# A nanobody against a Eubacteriales acyl-CoA thioesterase

Target sequence: MGGYRTMNSKKAADSHTVMSEIVLLSSTNGSGRLFGGQIMSWMDIAGAICAKRHCGCEVVTVSVDHLSFIKPAMPNDVVVLTADLESVGNTSMKIRITAEIEPLGAGGTNERMLTSEAYFTYVAIGPDGRKHTVPRLEK

Starting nanobody, numbered sequentially along its chain: QVQLQESGGGLVQAGGSLRLSCAASGSSISDYAVGWYRQAPGKQREFVAISFGDLILYAGSVKGRFTISRDNAKNTVYLQMNSLEPEDTAVYYCNVQEGPGEYWGQGTQVTVSA

Modelled complex:
């Protein structure tokens, strides 16, 4: 009976995704703050990668919940996006995504500061364009 | 400096529709992320919808029923709410992410009766 846990299932760690971006001046407004829309786009990308790792197929973003903007990011900040699979439905994947600032500028500490958090829901899409079942989640 | 004023709230029966408006003044909002949040009494404020460029996202509870849109010439954001349910009862807030700050309106009450 050992090793029984393998069929059509994956662990959350198998799809854990970290994405790092540097805030470019072109991605900031005239006051030097990162546009909220840019960070949302990065979060969506990180979440899509996490979802693809779990399901092995194309995905579409269908909704987002609990989206918050906590602290602004500044030019030359490093923003670390972390995506973790929270739960699955039949064809859907709910992924927790955080964006954290690493203040690696002059004289700064390496303590990360949460700047945004949300749960994105993705649906797996098969080659025929229809919803595709996803592996079960082992926690 | 961006100032936001919501309007269009009110009392409506379940199954009905409302259109919320958020008029912005002080600065153009065309390049910024704009969104809607809501808060029912005794609950945390929750995300409803957001628009940034071509990216439009909705909370799962409202997708397919609510539509966010913009009129850049009027510097105004809209939330079209269809097929309203009693659970949609809340104060609705407009939010704009603008560089020196995050701006919120004062809110508009939406009440959906059974």
């Amino acid at each position: 009976m050992g090793g029984y846990r393998t069929m059509n299932s994956k662990k959350a760690a198998d799809s854990h995704t970290v994405m790092s971006e540097i805030v470019l001046l072109s991605s900031t407004n005239g006051s030097g703050r990162l546009f909220g829309g840019q960070i949302m786009s990065w979060m969506d990308i990180a979440g899509a990668i996490c979802a693809k790792r779990h399901c092995g197929c194309e995905v579409v973003t269908v909704s987002v919940d609990h989206l918050s903007f906590i602290k602004p990011a500044m030019p030359n900040d490093v923003v670390v996006l972390t995506a973790d699979l929270e739960s699955v439905g039949n064809t859907s994947m709910k992924i927790r995504i955080t964006a954290e600032i690493e203040p690696l500028g002059a004289g700064g500490t390496n303590e990360r500061m949460l700047t945004s958090e949300a749960y994105f829901t993705y649906v797996a899409i098969g080659p025929d364009g229809r919803k595709h079942t996803v592996p079960r989640l082992e926690k | 400096q961006v100032q936001l004023q919501e309007s269009g709230g009110g009392l409506v029966q379940a199954g009905g529709s409302l259109r919320l408006s958020c008029a912005a003044s002080g600065s153009s909002i065309s390049d910024y992320a704009v969104g809607w949040y809501r808060q029912a009494p005794g609950k945390q404020r929750e995300f409803v919808a957001i628009s940034f460029g071509d990216l439009i996202l909705y909370a799962g509870s409202v997708k397919g029923r609510f539509t966010i849109s913009r009129d850049n010439a009027k510097n105004t954001v809209y939330l079209q709410m269809n097929s309203l349910e009693p659970e949609d009862t809340a104060v609705y807030y407009c939010n704009v992410q603008e560089g020196p700050g995050e701006y919120w309106g004062q809110g508009t009450q939406v009440t959906v009766s059974a």

All structures and changes in binding described here were predicted, not measured.

## The CDR loops

The first candidate placed methionine, phenylalanine and alanine in place of the nanobody's Asp31 and Tyr32 (CDR1) and Pro100 (CDR3), respectively. The starting design could not be placed reliably on the target, so these residues had no known partners. Predicted affinity hardly moved, and the placement stayed uncertain. The starting design remained the template, the best design so far and the basis for further mutations.

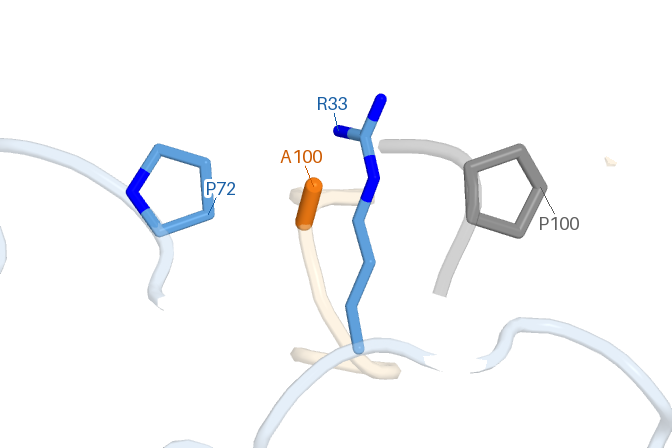
Alanine in place of Pro100 near target Arg33 and Pro72, with the old binder laid onto the new pose (old side chain gray, new orange, target blue). The close-ups each come from a single predicted structure, whose polar contacts are dashed; some don't hold up in repeat predictions, and the text doesn't count them.

A CDR2 candidate had aspartate in place of Ile50 and histidine in place of Tyr58, neither with established contacts. It underperformed in silico. Both mutations reduced hydrophobic surface, but without a credible pose the cause was unclear.

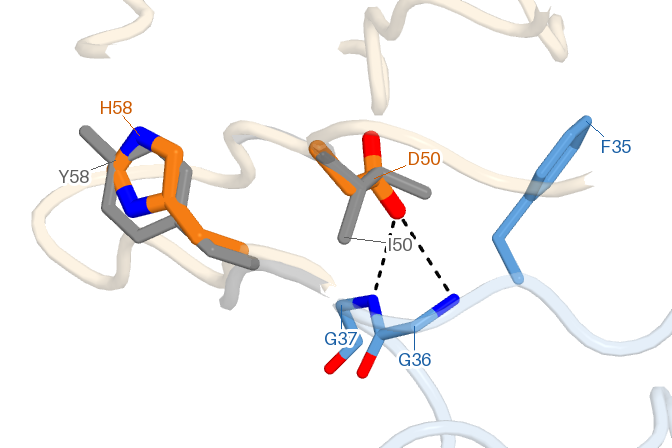
Aspartate in place of Ile50 and histidine in place of Tyr58, with target Phe35, Gly36 and Gly37 and the old binder overlaid on the new pose.

Serine in place of Leu57 was paired with valine in place of Tyr58, shrinking neighboring CDR2 residues whose partners were unknown. Predicted affinity fell, and again no dependable complex emerged to explain why.

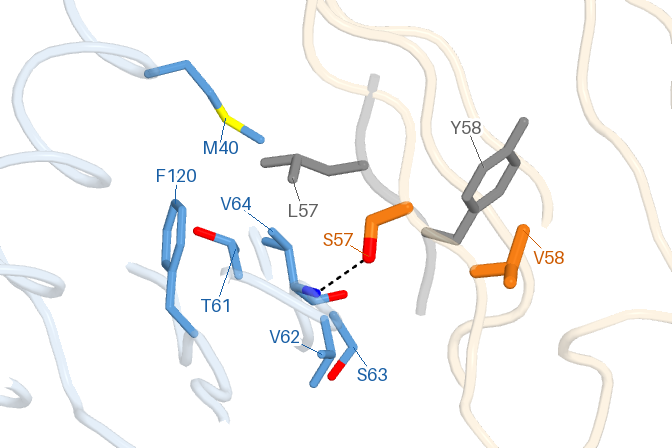
Serine in place of Leu57 and valine in place of Tyr58, with target Met40, Thr61 to Val64 and Phe120.

Aspartate in place of Phe52 in CDR2 came with glycine in place of both Leu57 and Pro100, all still without assigned contacts. The candidate came out behind in the prediction, its position unresolved. Lost hydrophobic bulk or looser loops may have contributed.

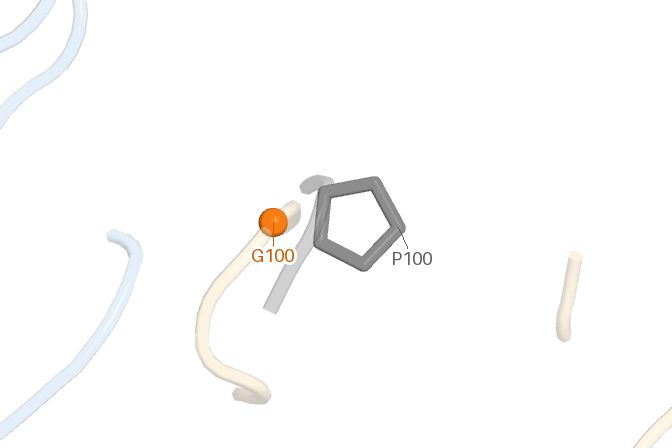
Glycine in place of Pro100, with the old binder laid onto the new pose and no target residue close enough to draw.

Aspartate in place of Tyr32 exchanged a CDR1 ring with no known partner for a short acidic side chain. Predicted affinity rose, and this candidate became the template. The nanobody now had a defined pose, although Asp32 only grazed target Asn29, too little contact to explain the gain.

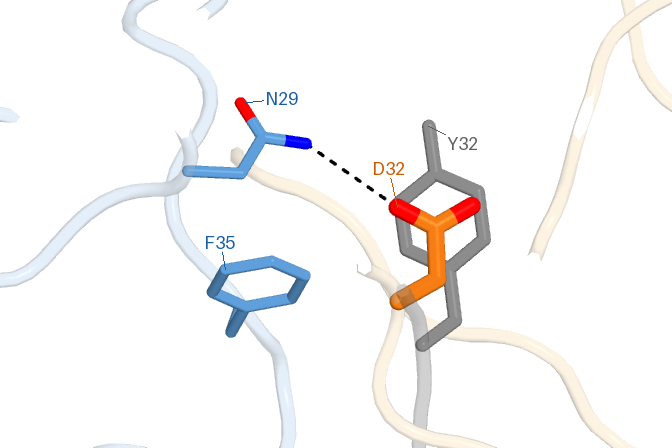
Aspartate in place of Tyr32, near target Asn29 and Phe35.

## The target's loops and helix

Arginine in place of Gly99 altered a CDR3 residue whose backbone hydrogen-bonded to that of target Leu34. The prediction was essentially unchanged, and the template was kept. Arg99 lost that bond and only brushed target Arg33, while the nanobody's Ile50 gained packing against target Leu67 and Phe69. These changes may have offset each other.

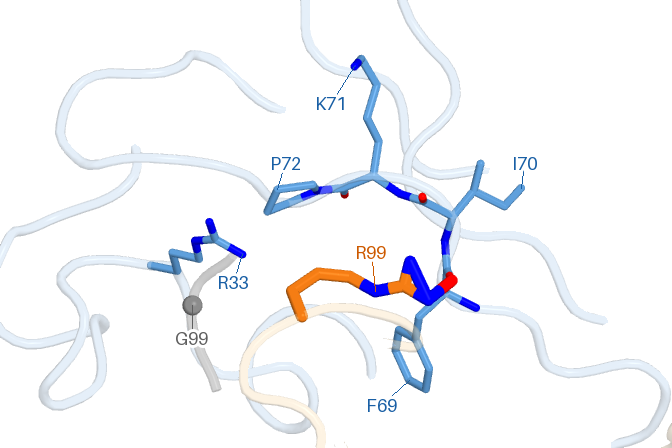
Arginine in place of Gly99, with target Arg33 and Phe69 to Pro72.

Leucine in place of Phe52 removed a ring that lay against target Phe35, Gly37 and Gln38. Predicted affinity fell sharply, and the pose became unreliable. Branched leucine may have fitted poorly over the shallow surface at the target's helical Gly37, though no contacts were available to confirm this.

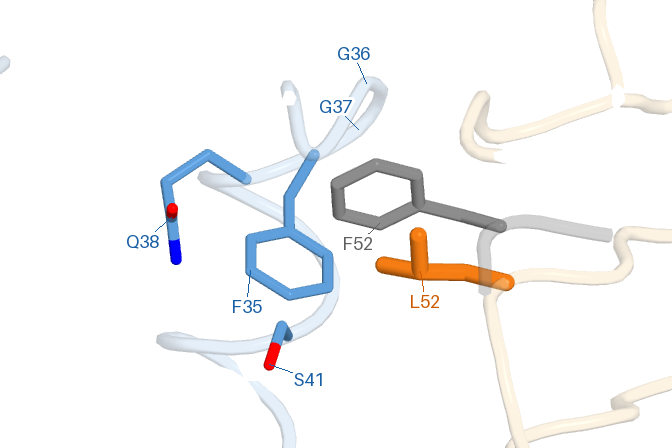
Leucine in place of Phe52, with target Phe35 to Gln38 and Ser41.

Isoleucine in place of Pro100 changed a residue resting on target Met74. This candidate finished level with the template in silico and was not adopted. Ile100 reached target Pro72 as well as Met74, suggesting that extra packing on this loop counted for little.

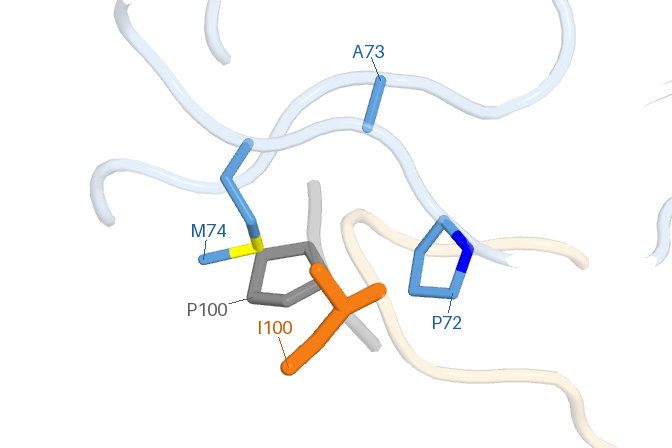
Isoleucine in place of Pro100, beside target Pro72, Ala73 and Met74.

## Between helix and strands

Phenylalanine in place of Leu57 was combined with arginine in place of Gly99. Leu57 had packed against target Thr61, Val64 and Phe120, and Gly99 had bonded to the backbone of target Leu34. The pair was predicted to stabilize the complex greatly and formed the new template.

Phe57 spanned target Met40 and Asp44 in the helix and Val64 and Phe120 in the strands, while Arg99 lay against target Arg33. The nanobody's framework Tyr37 gained a hydrogen bond to the backbone of target Leu67, and Ile50 again met target Leu67 and Phe69, although Gln97 left target Gly36. Since arginine alone had been neutral, the gain probably came from the larger ring filling this mostly hydrophobic site, perhaps with help from Arg99.

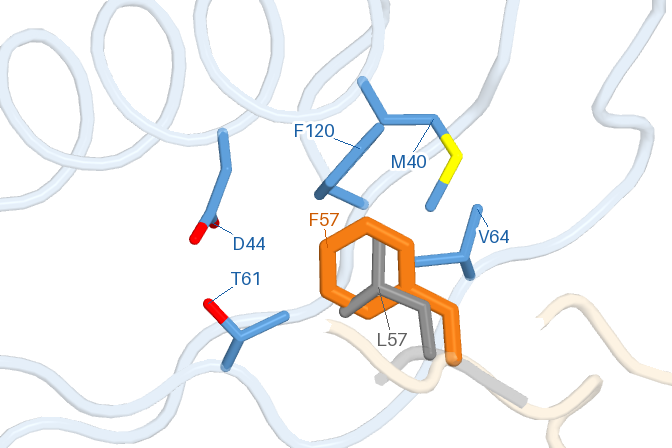
Phenylalanine in place of Leu57, among target Met40, Asp44, Thr61, Val64 and Phe120.

The next candidate had alanine in place of Phe57, which occupied that site, and leucine in place of both Arg99 and Pro100, which lay against target Arg33. It underperformed badly in silico and had no trustworthy pose. Loss of the ring was a plausible cause, but could not be separated from the CDR3 mutations.

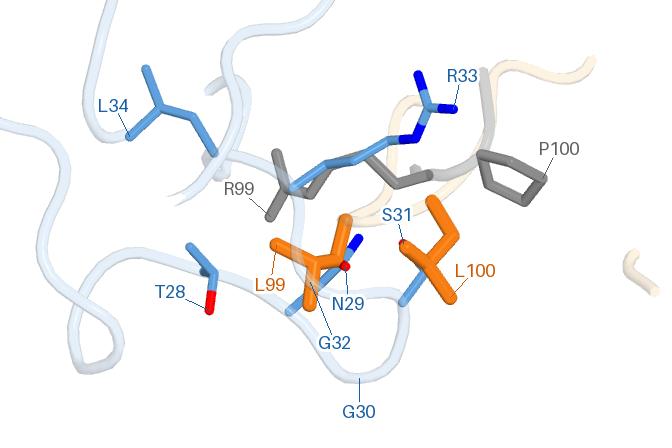
Leucine in place of Arg99 and Pro100, laid onto the earlier design's pose beside target Thr28 to Leu34.

Methionine in place of Tyr58 was tested with serine in place of Glu98 and glutamine in place of Glu102. Tyr58 had a backbone hydrogen bond to the backbone of target Val64, and the CDR3 glutamates lightly touched target Asn29 and Phe69, respectively. Predicted affinity increased, and all three mutations entered the template. The contacts stayed the same, including the backbone bond, which needs no particular side chain. Removing negative charge may have helped, but no single mutation could be credited.

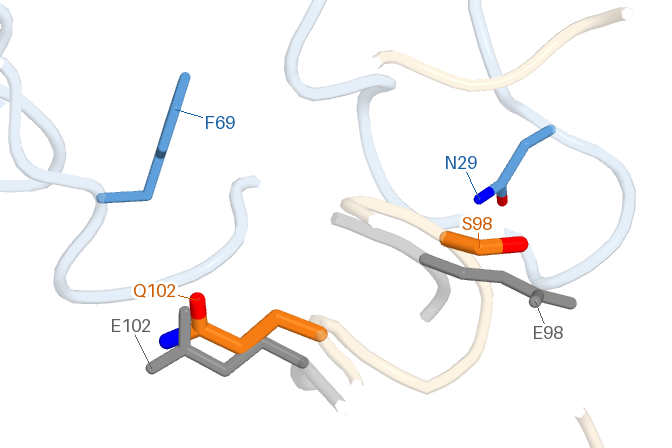
Serine in place of Glu98 and glutamine in place of Glu102, near target Asn29 and Phe69.

Leucine in place of Ile50 moved a methyl branch on a residue packed against target Met40, Leu67 and Phe69. The candidate came out far behind in the prediction. Leu50 held only Phe69. The nanobody also lost the Tyr37 bond to target Leu67 and the packing of Phe47 on target His66 and of Phe52 on target Met40. Isoleucine's shape apparently helped seat the surrounding interface, which hydrophobicity alone could not do.

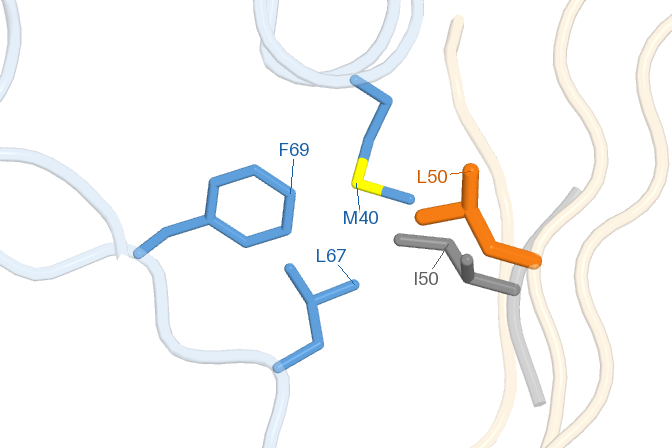
Leucine in place of Ile50, with target Met40, Leu67 and Phe69.

## The helix face and its surroundings

Leucine in place of Asp32 accompanied valine in place of Leu55 in CDR2. Asp32 had skimmed target Phe35, and Leu55 had packed on target Met40 and Ser41. Predicted affinity dropped steeply. The nanobody adopted a different pose, with Val55 against target Gly36 and Phe69 and Leu32 making no lasting contact. Either mutation could have driven the rearrangement.

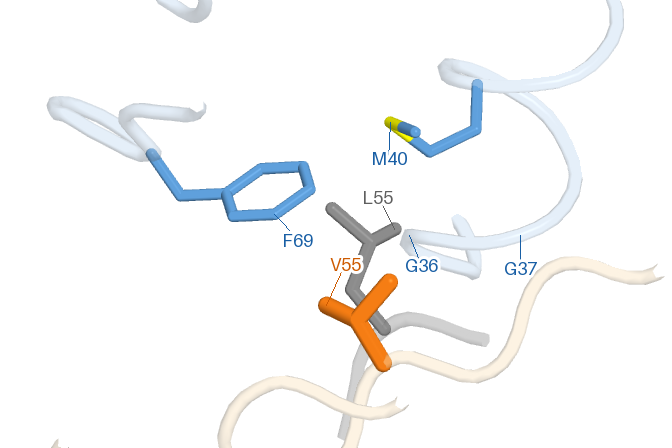
Valine in place of Leu55, with target Gly36, Gly37, Met40 and Phe69 and the old binder laid onto the new pose.

Isoleucine in place of Phe57 altered only the residue contacting target Met40, Asp44, Val64 and Phe120. It was predicted to destabilize the complex severely, and no reliable pose remained. Together with the earlier leucine and alanine variants, this suggested that the site favored a broad aromatic ring over smaller aliphatic groups.

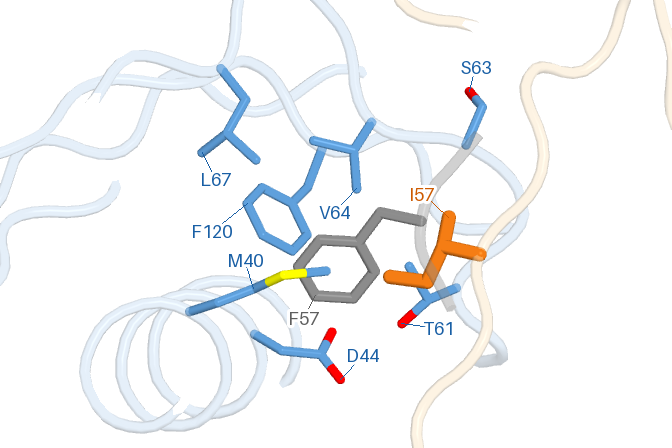
Isoleucine in place of Phe57, with target Met40, Asp44, Thr61, Val64 and Phe120.

Methionine in place of Phe52 was joined by glutamine in place of Arg99. Phe52 had covered target Gly37 and Met40, whereas Arg99 made only glancing contact with target Asn29 and Ser31. Predicted affinity decreased greatly. In a changed pose, Met52 touched target Gly36, Gly37, Met40 and Phe69, and Gln99 lay on target Phe69 and Pro72. The added contacts apparently did not compensate for leaving the earlier arrangement.

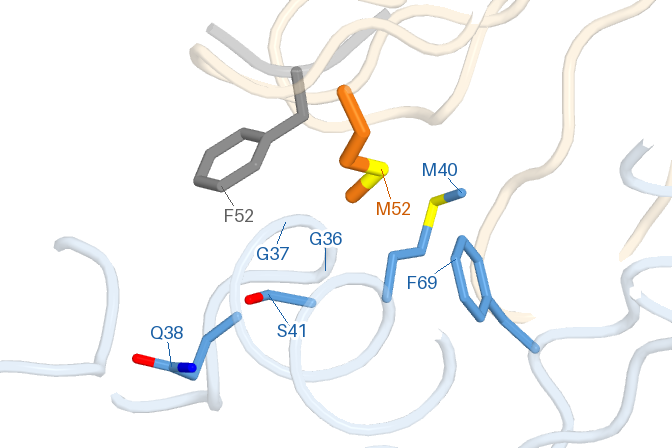
Methionine in place of Phe52, with target Gly36 to Gln38, Met40, Ser41 and Phe69.

Another candidate carried threonine in place of Phe52, which lay on target Gly37 and Met40, and arginine in place of Leu55, which lay on target Met40 and Ser41. It outperformed the template in silico and replaced it. Thr52 kept both partners, so a ring was dispensable in this setting. Arg55 formed a salt bridge with target Asp44, while the nanobody's Phe47 lost contact with target His66. Pairing opposite charges was a likely source of the gain, although neither mutation was tested alone.

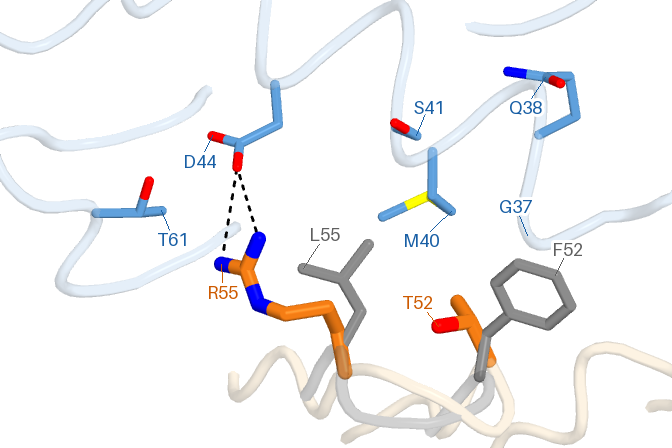
Threonine in place of Phe52 and arginine in place of Leu55, with target Gly37, Met40, Ser41 and Asp44.

## CDR3 and the target's loops

Glycine in place of Pro100 removed the side chain resting on target Met74. Predicted affinity held steady, and the template stayed as it was. Gly100 made no persistent contact, implying, as isoleucine had, that packing here mattered little.

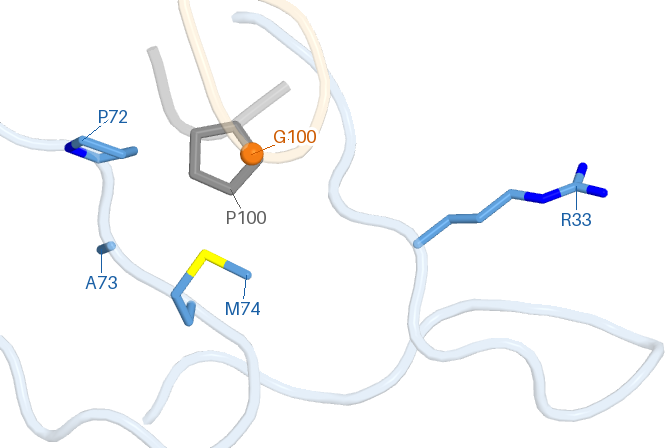
Glycine in place of Pro100, near target Arg33 and Pro72 to Met74.

Tyrosine in place of Arg99 was combined with histidine in place of Gln102. Arg99 had packed on target Arg33, and Gln102 had hydrogen-bonded to the backbone of target Phe69. The prediction showed no clear difference, so neither was retained. Tyr99 spread over target Arg33, Leu34, Met74 and Pro75, while His102 packed on Phe69 without the bond. The extra packing may have balanced that loss, or both may have been minor.

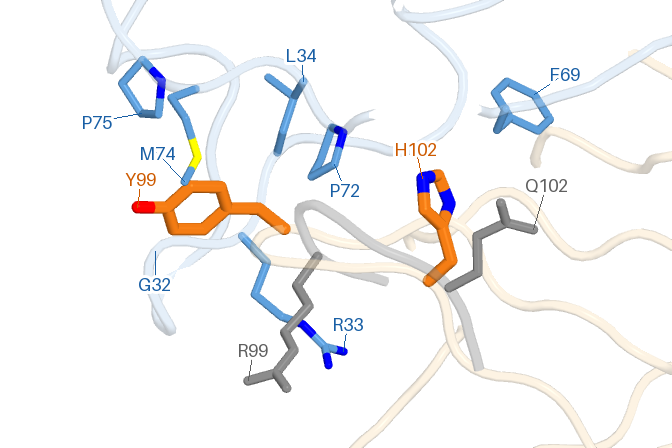
Tyrosine in place of Arg99 and histidine in place of Gln102, with target Arg33, Leu34, Phe69, Met74 and Pro75.

## The interface as a whole

The best design carried Asp32, Thr52, Arg55, Phe57, Met58, Ser98, Arg99 and Gln102. It came out far ahead of the starting nanobody in the prediction, with a confidently modelled interface.

Its sequence: QVQLQESGGGLVQAGGSLRLSCAASGSSISDDAVGWYRQAPGKQREFVAISTGDRIFMAGSVKGRFTISRDNAKNTVYLQMNSLEPEDTAVYYCNVQSRPGQYWGQGTQVTVSA

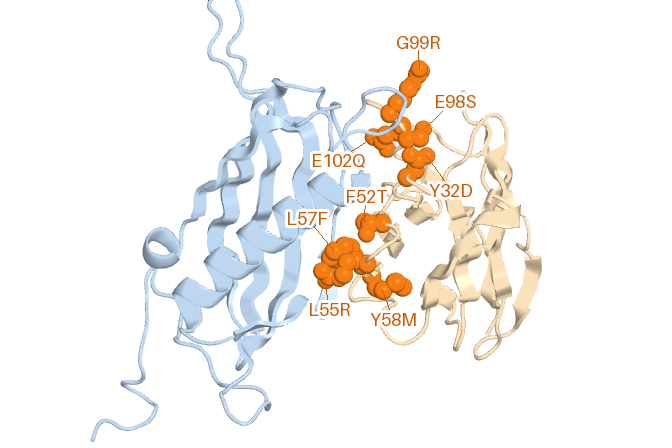
The final complex, with the target pale blue, the binder pale orange and side chains that differ from the start as orange spheres.

The predictions favored an interface carried mainly by CDR2. The target's site between Met40, Thr61, Val64 and Phe120 suited an aromatic ring at binder position 57, and target Leu67 and Phe69 suited isoleucine at 50. Arginine at 55, facing target Asp44, was favored together with a compact threonine at 52 over target Gly37 and Met40. Hydrogen bonds from binder Met58, Tyr37 and Gln102 to the target backbone at Val64, Leu67 and Phe69 supported this core. Aspartate was preferred to tyrosine at binder position 32, for reasons the contacts left unexplained.

The predictions argued against smaller aliphatic residues at 57, leucine at 50 or 52, and combinations that shifted the pose. Binder positions 99 and 100 tolerated varied side chains, but extra packing from them onto the target's loops brought no clear predicted gain.